The binder covered a surface of a Hyphomicrobiales thioesterase where a helix lies beside the exposed edge of a β-strand. The helix presented hydrophobic side chains and then a cluster of charged ones, while the strand offered backbone groups for hydrogen bonding.

Target sequence: MSDDVHSSAPFTSKAVDIENSWIDYNGHLNMAYYLVMFEKAFDDFHYALGITEEYVKARKMTTYTGQTKIDYLREVHKGADLTAICQILNYDEKRLHTWQELRFKDGTVAATCETVTLHIDATGPKVTPFPPDILHNIETISESHLKLPRPEKAGQSIGIRSRADKPS

Starting binder, a 65-residue miniprotein: MSEIDKEALRQARAVKKELEGRNDQEKKMVMLFAASAQKLFHENGGNLEGMSVVVSRAELPILDD

A model of the two together, with the target as the first chain:
């Protein structure tokens, strides 16, 4: 895969610009648009793994979000410069558990987004294992990401579970 | 429908448009999340700091083999 899979840990997205239409009448980013920012930043991470629009088109495989949790820590105002980091917390042959933080330029965290992502055969649709090249990229990135401090609240509400551990 | 519910729906539709290139299941997750977040925001007196919003796929039947 790309040499980029050995980039710094955690993964850092490109900046995501805030649109004026996302700002409420109090001058704050509407809370639903935090999700939009996280999703746009997560696209950069997908591309680093090799899951691009071309991947979806050529292989008929994609990802679905299985679980999402956002914790809101600070208001975001018009004109803020934000980036997101993404840290792999866990994975298996068909799922990816990630932690994102939306950060101001000074490193302060505005919000966190914990996600469980499922790999999907779009022709079903149904859950299907990552192809070997994609799984290799996840494994490679995980070598550094799994050494990072685990966020204290990670895994409390969502995560990758075995079938024996699944709630009903 | 209350004015709060109308606003939540309007915001959910607007958020969906930002992600229109995504698959239908992802758009459904985003809509559910946006509506839940907006409702909790109003219930919390318009204060988002310290809020937590969780959505799980249990509401979406796409994992059936």
């Amino acid at each position: 895969m790309s040499d980029d899979v050995h980039s710094s840990a955690p993964f850092t997205s490109k900046a995501v610009d805030i649109e004026n239409s996302w700002i409420d009448y109090n001058g704050h980013l509407n809370m639903a648009y935090y999700l939009v920012m996280f999703e746009k930043a997560f696209d950069d991470f997908h591309y680093a793994l090799g899951i691009t629009e071309e991947y979806v088109k050529a292989r008929k495989m994609t990802t679905y979000t299985g679980q999402t949790k956002i914790d809101y820590l600070r208001e975001v105002h018009k004109g803020a410069d934000l980036t997101a980091i993404c840290q792999i917390l866990n994975y298996d042959e068909k799922r990816l558990h990630t932690w994102q933080e939306l950060r101001f330029k000074d490193g302060t965290v505005a919000a966190t987004c914990e996600t469980v992502t499922l790999h999907i055969d779009a022709t079903g649709p149904k859950v299907t294992p990552f192809p070997p090249d994609i799984l290799h990229n996840i494994e490679t990135i995980s070598e550094s990401h799994l050494k990072l401090p685990r966020p204290e609240k990670a895994g409390q509400s969502i995560g990758i579970r075995s079938r024996a551990d699944k709630p009903s | 429908m209350s004015e709060i519910d109308k606003e939540a729906l309007r915001q959910a539709r607007a958020v969906k448009k930002e992600l229109e290139g995504r698959n239908d299941q992802e758009k459904k997750m985003v809509m559910l999340f946006a509506a839940s977040a907006q409702k909790l925001f109003h219930e919390n007196g318009g204060n988002l700091e310290g809020m937590s919003v969780v959505v799980s796929r249990a509401e979406l039947p796409i994992l059936d083999d």

The binder's two helices lay across target residues M31 to D43 and the neighbouring strand. Its own strand and the loop just beyond, G50 to R57, paired with the target's backbone from Y72 to G66. All structures and binding effects described here were computed, and none was measured. Each design was made from the parent sequence, the best obtained up to that point, and mutations always refer to the binder.

## Design 1: F33R/L48V/L63T

F33, in the binder's second helix, rested against target L35, T68 and I70. Loop residue L48 touched target Y34, Y72 and E75, while L63 had no lasting contact. The triple mutant was predicted to bind far worse and could not be placed reliably on the target. A charge in a hydrophobic patch or a shortened side chain at 48 may have been responsible.

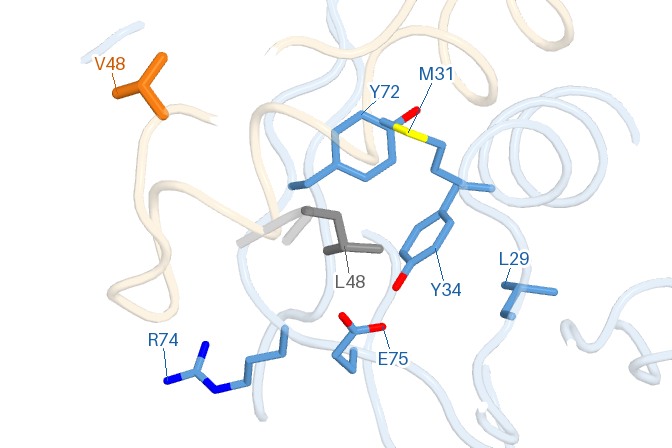
L48V near target Y34, Y72 and E75, with the variant overlaid on the parent's pose; in the close-ups, old side chains are grey, new ones orange and target residues blue. Here and below, any dashes link polar atoms that lie close in one sampled model; only those that persist from model to model count as bonds in the text.

## Design 2: L19M/V55Q

Binder loop residue L19 grazed target E39, and strand residue V55 shared a backbone hydrogen bond with target T68. The modelled interface was essentially unchanged, and the parent sequence was kept. M19 reached target V36 and E39, while Q55 preserved the backbone bond, which needs no particular side chain.

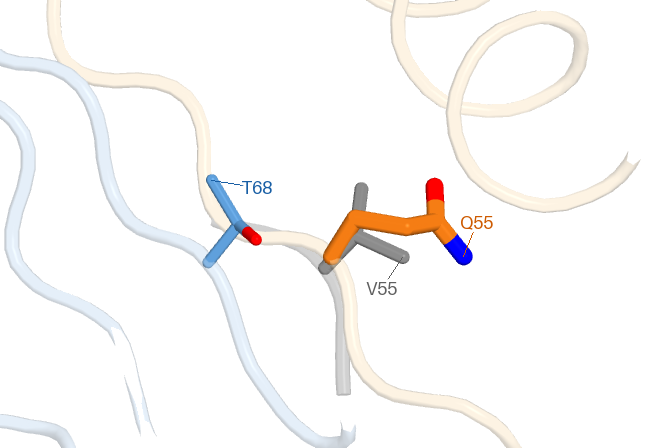
V55Q beside target T68.

## Design 3: R22W/E26Q

R22, in the loop between the binder's helices, formed salt bridges with target E39 and D43. E26, in the second helix, held its negative charge close to the same E39. With both replaced, the modelled interface improved, and this design became the parent sequence.

The new tryptophan lay against target V36, E39 and K40, Q26 hydrogen-bonded to E39 and D43, and binder E18 gained a salt bridge to K40. Exchanging a repelled carboxylate for an amide that can donate hydrogen bonds plausibly helped, although neither mutation was tested alone.

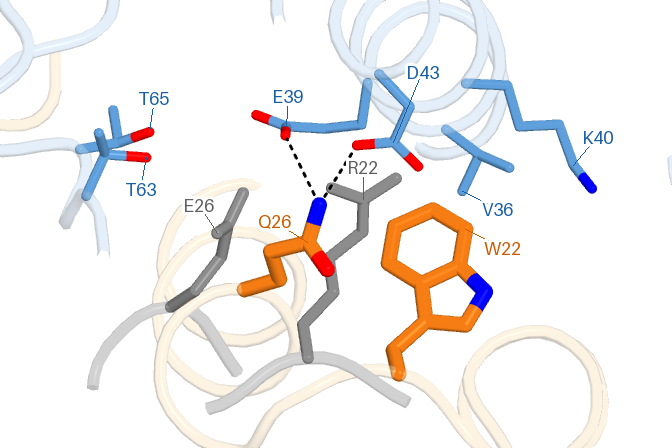
R22W and E26Q with target V36, E39, K40 and D43.

## Design 4: M51F/V53H

Both positions lay in the binder's strand. M51 met target Y72 through its backbone and side chain, and V53 was backbone-bonded to target I70. The modelled interface deteriorated severely, leaving no dependable binding geometry. Two rigid rings may have been difficult to fit beside the paired strands.

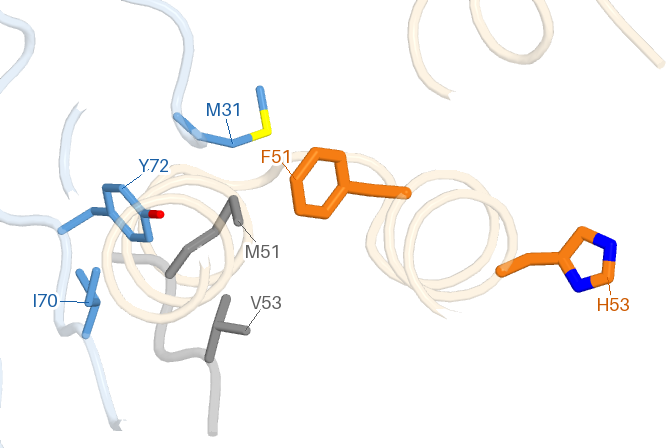
M51F and V53H overlaid on the parent's pose, near target M31, I70 and Y72.

## Design 5: V15I/R57N/I62V

V15, in the binder's first helix, contacted target Y33, and R57 was backbone-bonded to target G66. I62, in the binder's tail, touched target G66, Q67 and R95. Predicted binding stayed about the same, so the mutations were not retained. I15 and N57 kept their predecessors' contacts. V62 lost its hold, but binder L60 and P61 found new contacts, suggesting an adaptable tail.

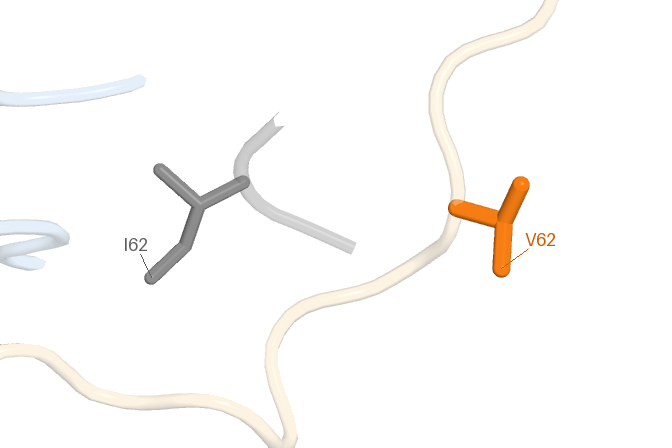
I62V with the parent overlaid on the new pose, and no target residue near enough to draw.

## Design 6: R57K/L63A

R57 supplied the backbone bond to target G66 at the end of the strand pairing, and tail residue L63 now touched target R161. This design was predicted to bind much worse, and its position on the target was uncertain. Lysine preserves both the charge and the backbone of arginine, and the known contacts did not explain so large a loss.

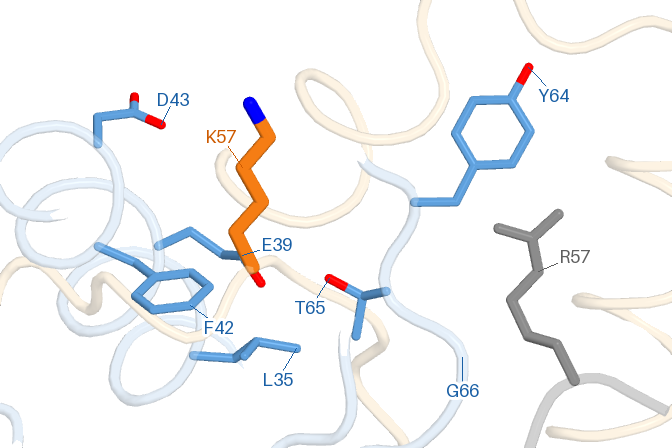
R57K overlaid on the parent's pose, near target Y64, T65 and G66.

## Design 7: L19E/I62M/D65E

Binder L19 had no persistent partner in the parent sequence. In the tail, I62 touched target G66, Q67 and R95, and D65 touched target R163. A large deterioration of the modelled interface followed. None of the new residues made a stable contact, L63 settled near target P125 to V127, and binder W22 lost contact with target E39 and K40. The rearranged tail or the added negative charge near E39 could have contributed.

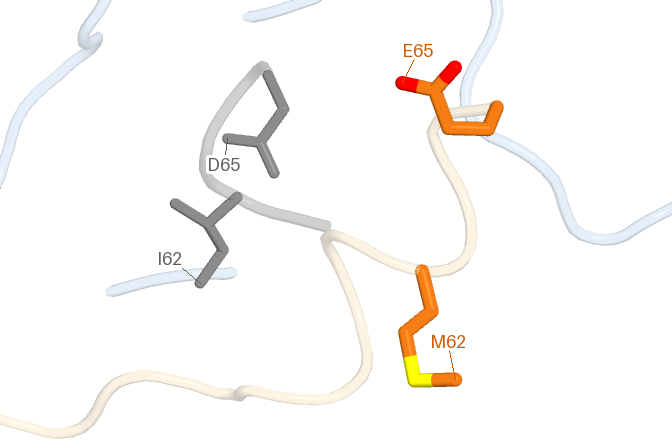
I62M and D65E with the parent overlaid on the new pose, and no target residue within drawing range.

## Design 8: Q25L/V53W

Q25, early in the binder's second helix, leaned on target Y64, while V53 was backbone-bonded to target I70. The pair was predicted to bind far worse, and no trustworthy complex emerged. Tryptophan may have crowded the strand pairing, but the loss of the amide at 25 could also have mattered.

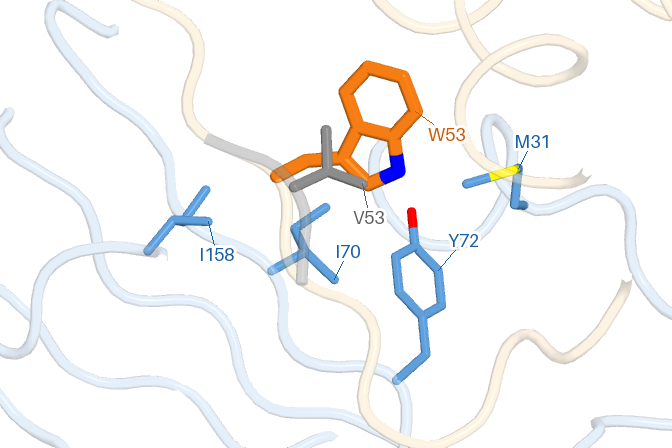
V53W with target M31, I70, Y72 and I158.

## Design 9: F33V

The ring of binder F33 spanned target L35, T68 and I70. Reducing it to valine made no appreciable difference to the modelled interface, and the parent sequence stood. V33 still touched L35 and T68, and binder M29, V30 and A34 picked up contacts. The ring appeared dispensable, perhaps because its neighbours compensated.

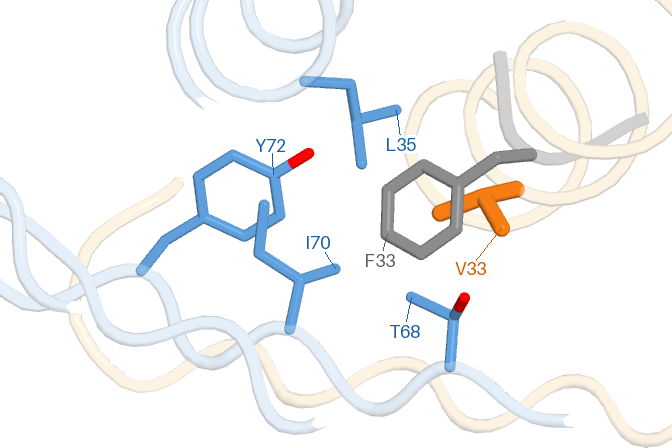
F33V with target L35, T68, I70 and Y72.

## Design 10: Q38Y

Q38, in the binder's second helix, lay against target M31. With tyrosine here, the design was predicted to bind far better and became the parent sequence. Yet Y38 only brushed M31. Binder R57 regained a close contact with target G66, while the first helix lost hydrogen bonds to target Y33. These changes did not account for the gain, which may have arisen indirectly through the binder's fold or seating.

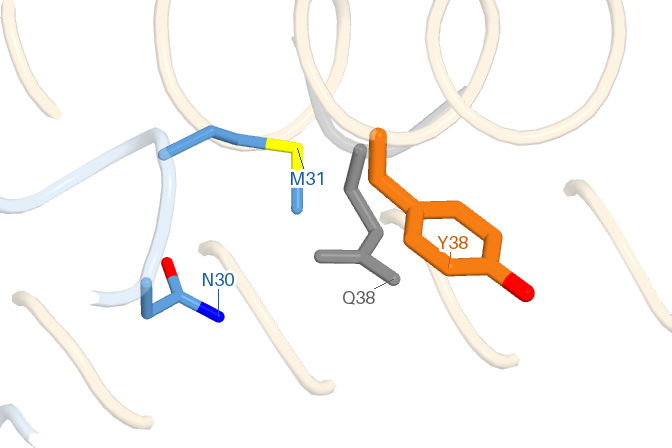
Q38Y beside target N30 and M31.

## Design 11: F33A/F41Y/R57Q

Binder F33 now touched target L35, I70 and Y72, and F41, further along the same helix, touched target M31. R57 contacted target Y64 and G66. The modelled interface improved, and all three mutations were carried forward.

A33 kept only the L35 contact, Y41 stayed against M31, and Q57 maintained the backbone bond to G66. Binder V15 and E18 gained contacts with target V36. The smaller residue at 33 may have let the helices settle differently, but valine there had brought no gain, and no one mutation could be credited.

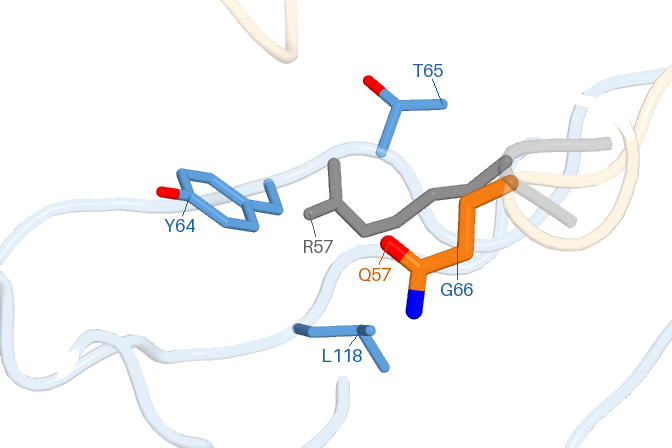
R57Q with target Y64, T65 and G66.

## Design 12: A14K/N23P/M51T

A14, in the binder's first helix, was only just in reach of target Y33. Loop residue N23 hydrogen-bonded to target T62 and T63 and touched Y64, while M51 lay against target Y72. The result was a sharply deteriorated modelled interface. K14 made a backbone bond to Y33, and T51 touched target M31 and Y72, but P23 lost its partners. Proline cannot donate hydrogen bonds, a plausible cost alongside the shorter side chain at 51.

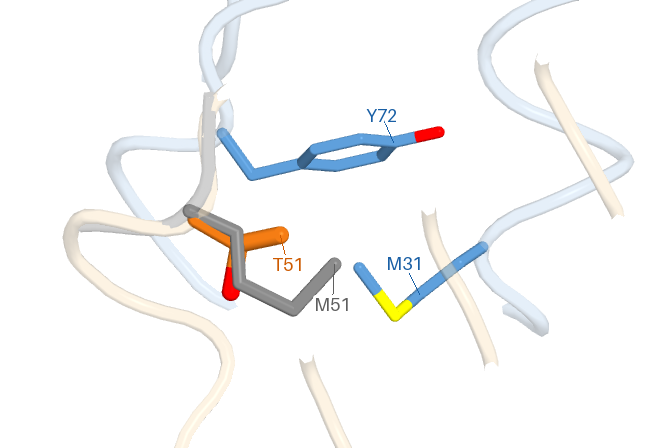
M51T beside target M31 and Y72.

## Design 13: W22H

Binder W22 covered target E39, K40 and D43. Histidine in its place was predicted to bind about equally well and was not adopted. H22 touched D43 and hydrogen-bonded to it, so a polar interaction apparently made up for the smaller ring.

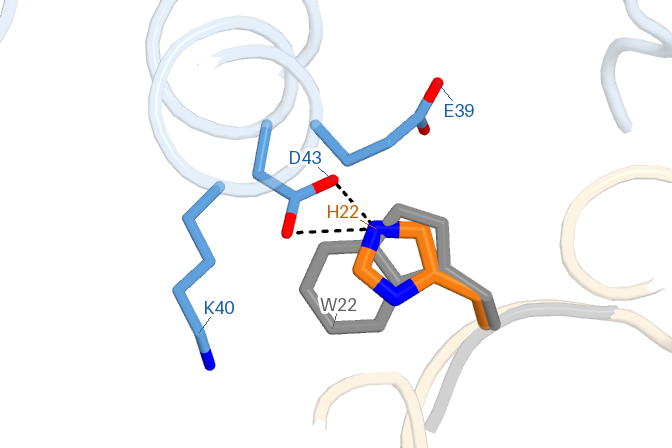
W22H with target E39, K40 and D43.

## Design 14: M51F

This design changed only binder M51, the strand residue that was backbone-bonded to target Y72 and rested against it. The modelled interface deteriorated greatly. F51 kept both interactions and added target M31, but binder L48 lost target Y34, and binder A33 lost target L35. The rigid ring probably disturbed a fit that flexible methionine allowed, and it could alone have explained the outcome of design 4.

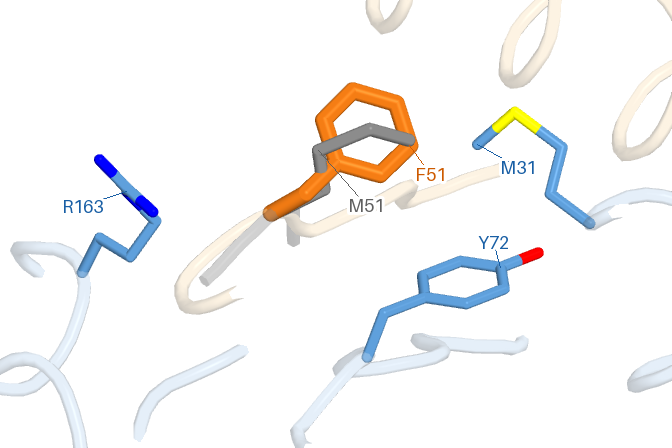
M51F with target M31, Y72 and R163.

## Design 15: L48I/E49G/V53T

In the loop before the binder's strand, L48 touched target Y34, Y72 and E75, and E49 contacted L73, R74 and the backbone of E75. V53 paired with target I70. Much worse binding was predicted for this combination. I48 exchanged Y34 for target M31 and R74, G49 made no lasting contact, and T53 added a hydrogen bond to Y72. Weaker anchoring of the loop was a reasonable, though unisolated, explanation.

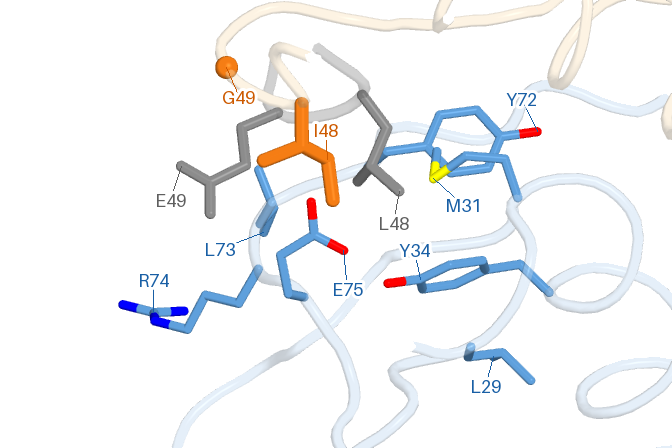
L48I and E49G with target Y34, Y72, L73, R74 and E75.

## Design 16: A33N/M51E

Binder A33 touched target L35, and M51 lay against target Y72. When both were made polar, the modelled interface deteriorated markedly. N33 remained beside L35, whereas E51 kept the backbone bond to Y72 but lost the side-chain contact. A carboxylate was probably ill suited to this hydrophobic site, where phenylalanine and threonine had also accompanied losses.

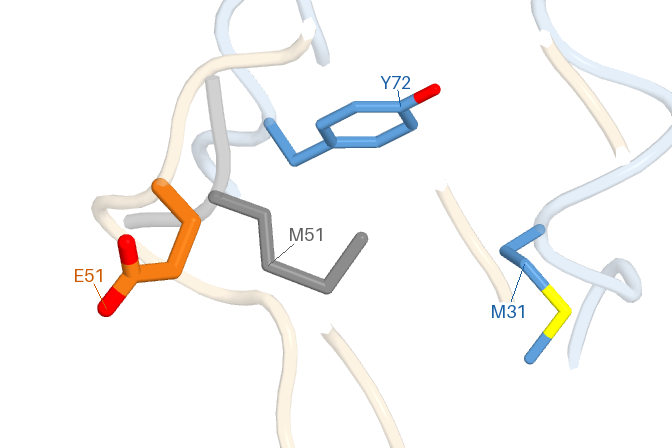
M51E beside target M31 and Y72.

## Design 17: Q25V

Binder Q25 rested against target Y64 and hydrogen-bonded to the backbone of T65. The valine mutant was predicted to bind worse. V25 kept the Y64 contact but could not make the side-chain hydrogen bond. Binder N23 also lost its bond to target T62, and Q26 turned from target T63 towards E39 and T65. The amide therefore seemed to organise a local polar network.

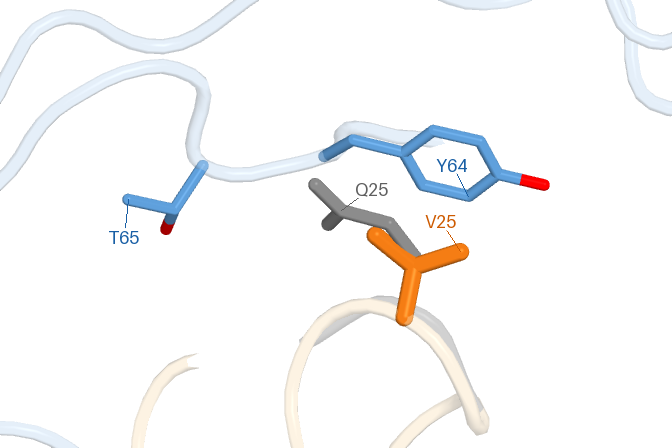
Q25V with target Y64 and T65.

## The resulting binder

Design 11 was the best overall. It carried R22W/E26Q/F33A/Q38Y/F41Y/R57Q, had a confidently modelled interface, and was predicted to bind far better than the starting binder.

Final sequence: MSEIDKEALRQARAVKKELEGWNDQQKKMVMLAAASAYKLYHENGGNLEGMSVVVSQAELPILDD

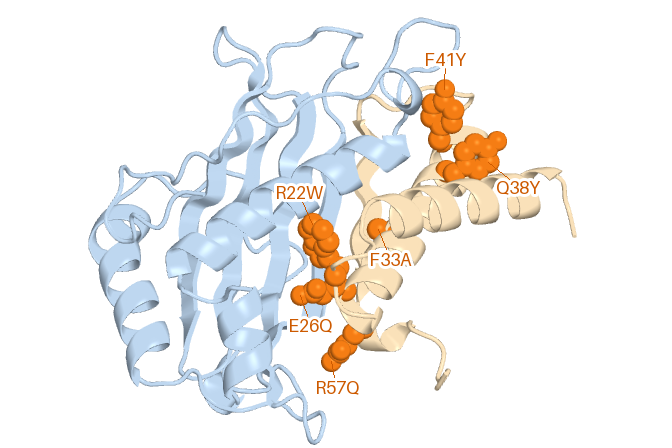
The final complex, with the target pale blue, the binder pale orange and side chains that differ from the start as orange spheres.

The predictions favoured a binder strand paired with target G66 to Y72, with methionine at binder position 51 against Y72. Every design that altered M51, V53 or L48 was predicted to bind far worse, although only M51F was tested alone. Keeping L48, E49 and V53 was thus the cautious choice, while positions 55 and 57 accepted glutamine.

Near target E39, D43 and T62 to T65, the predictions favoured neutral hydrogen-bonding amides at binder positions 23, 25 and 26, with tryptophan or histidine at 22. Along the target helix, they favoured tyrosine at binder position 38, an aromatic residue at 41 beside target M31, and valine or isoleucine at 15. A small nonpolar residue sufficed at 33, facing target L35. The features to avoid, on this computed evidence, were acidic residues near target E39, rings or charges at binder positions 51 and 53, and loss of the amide at 25.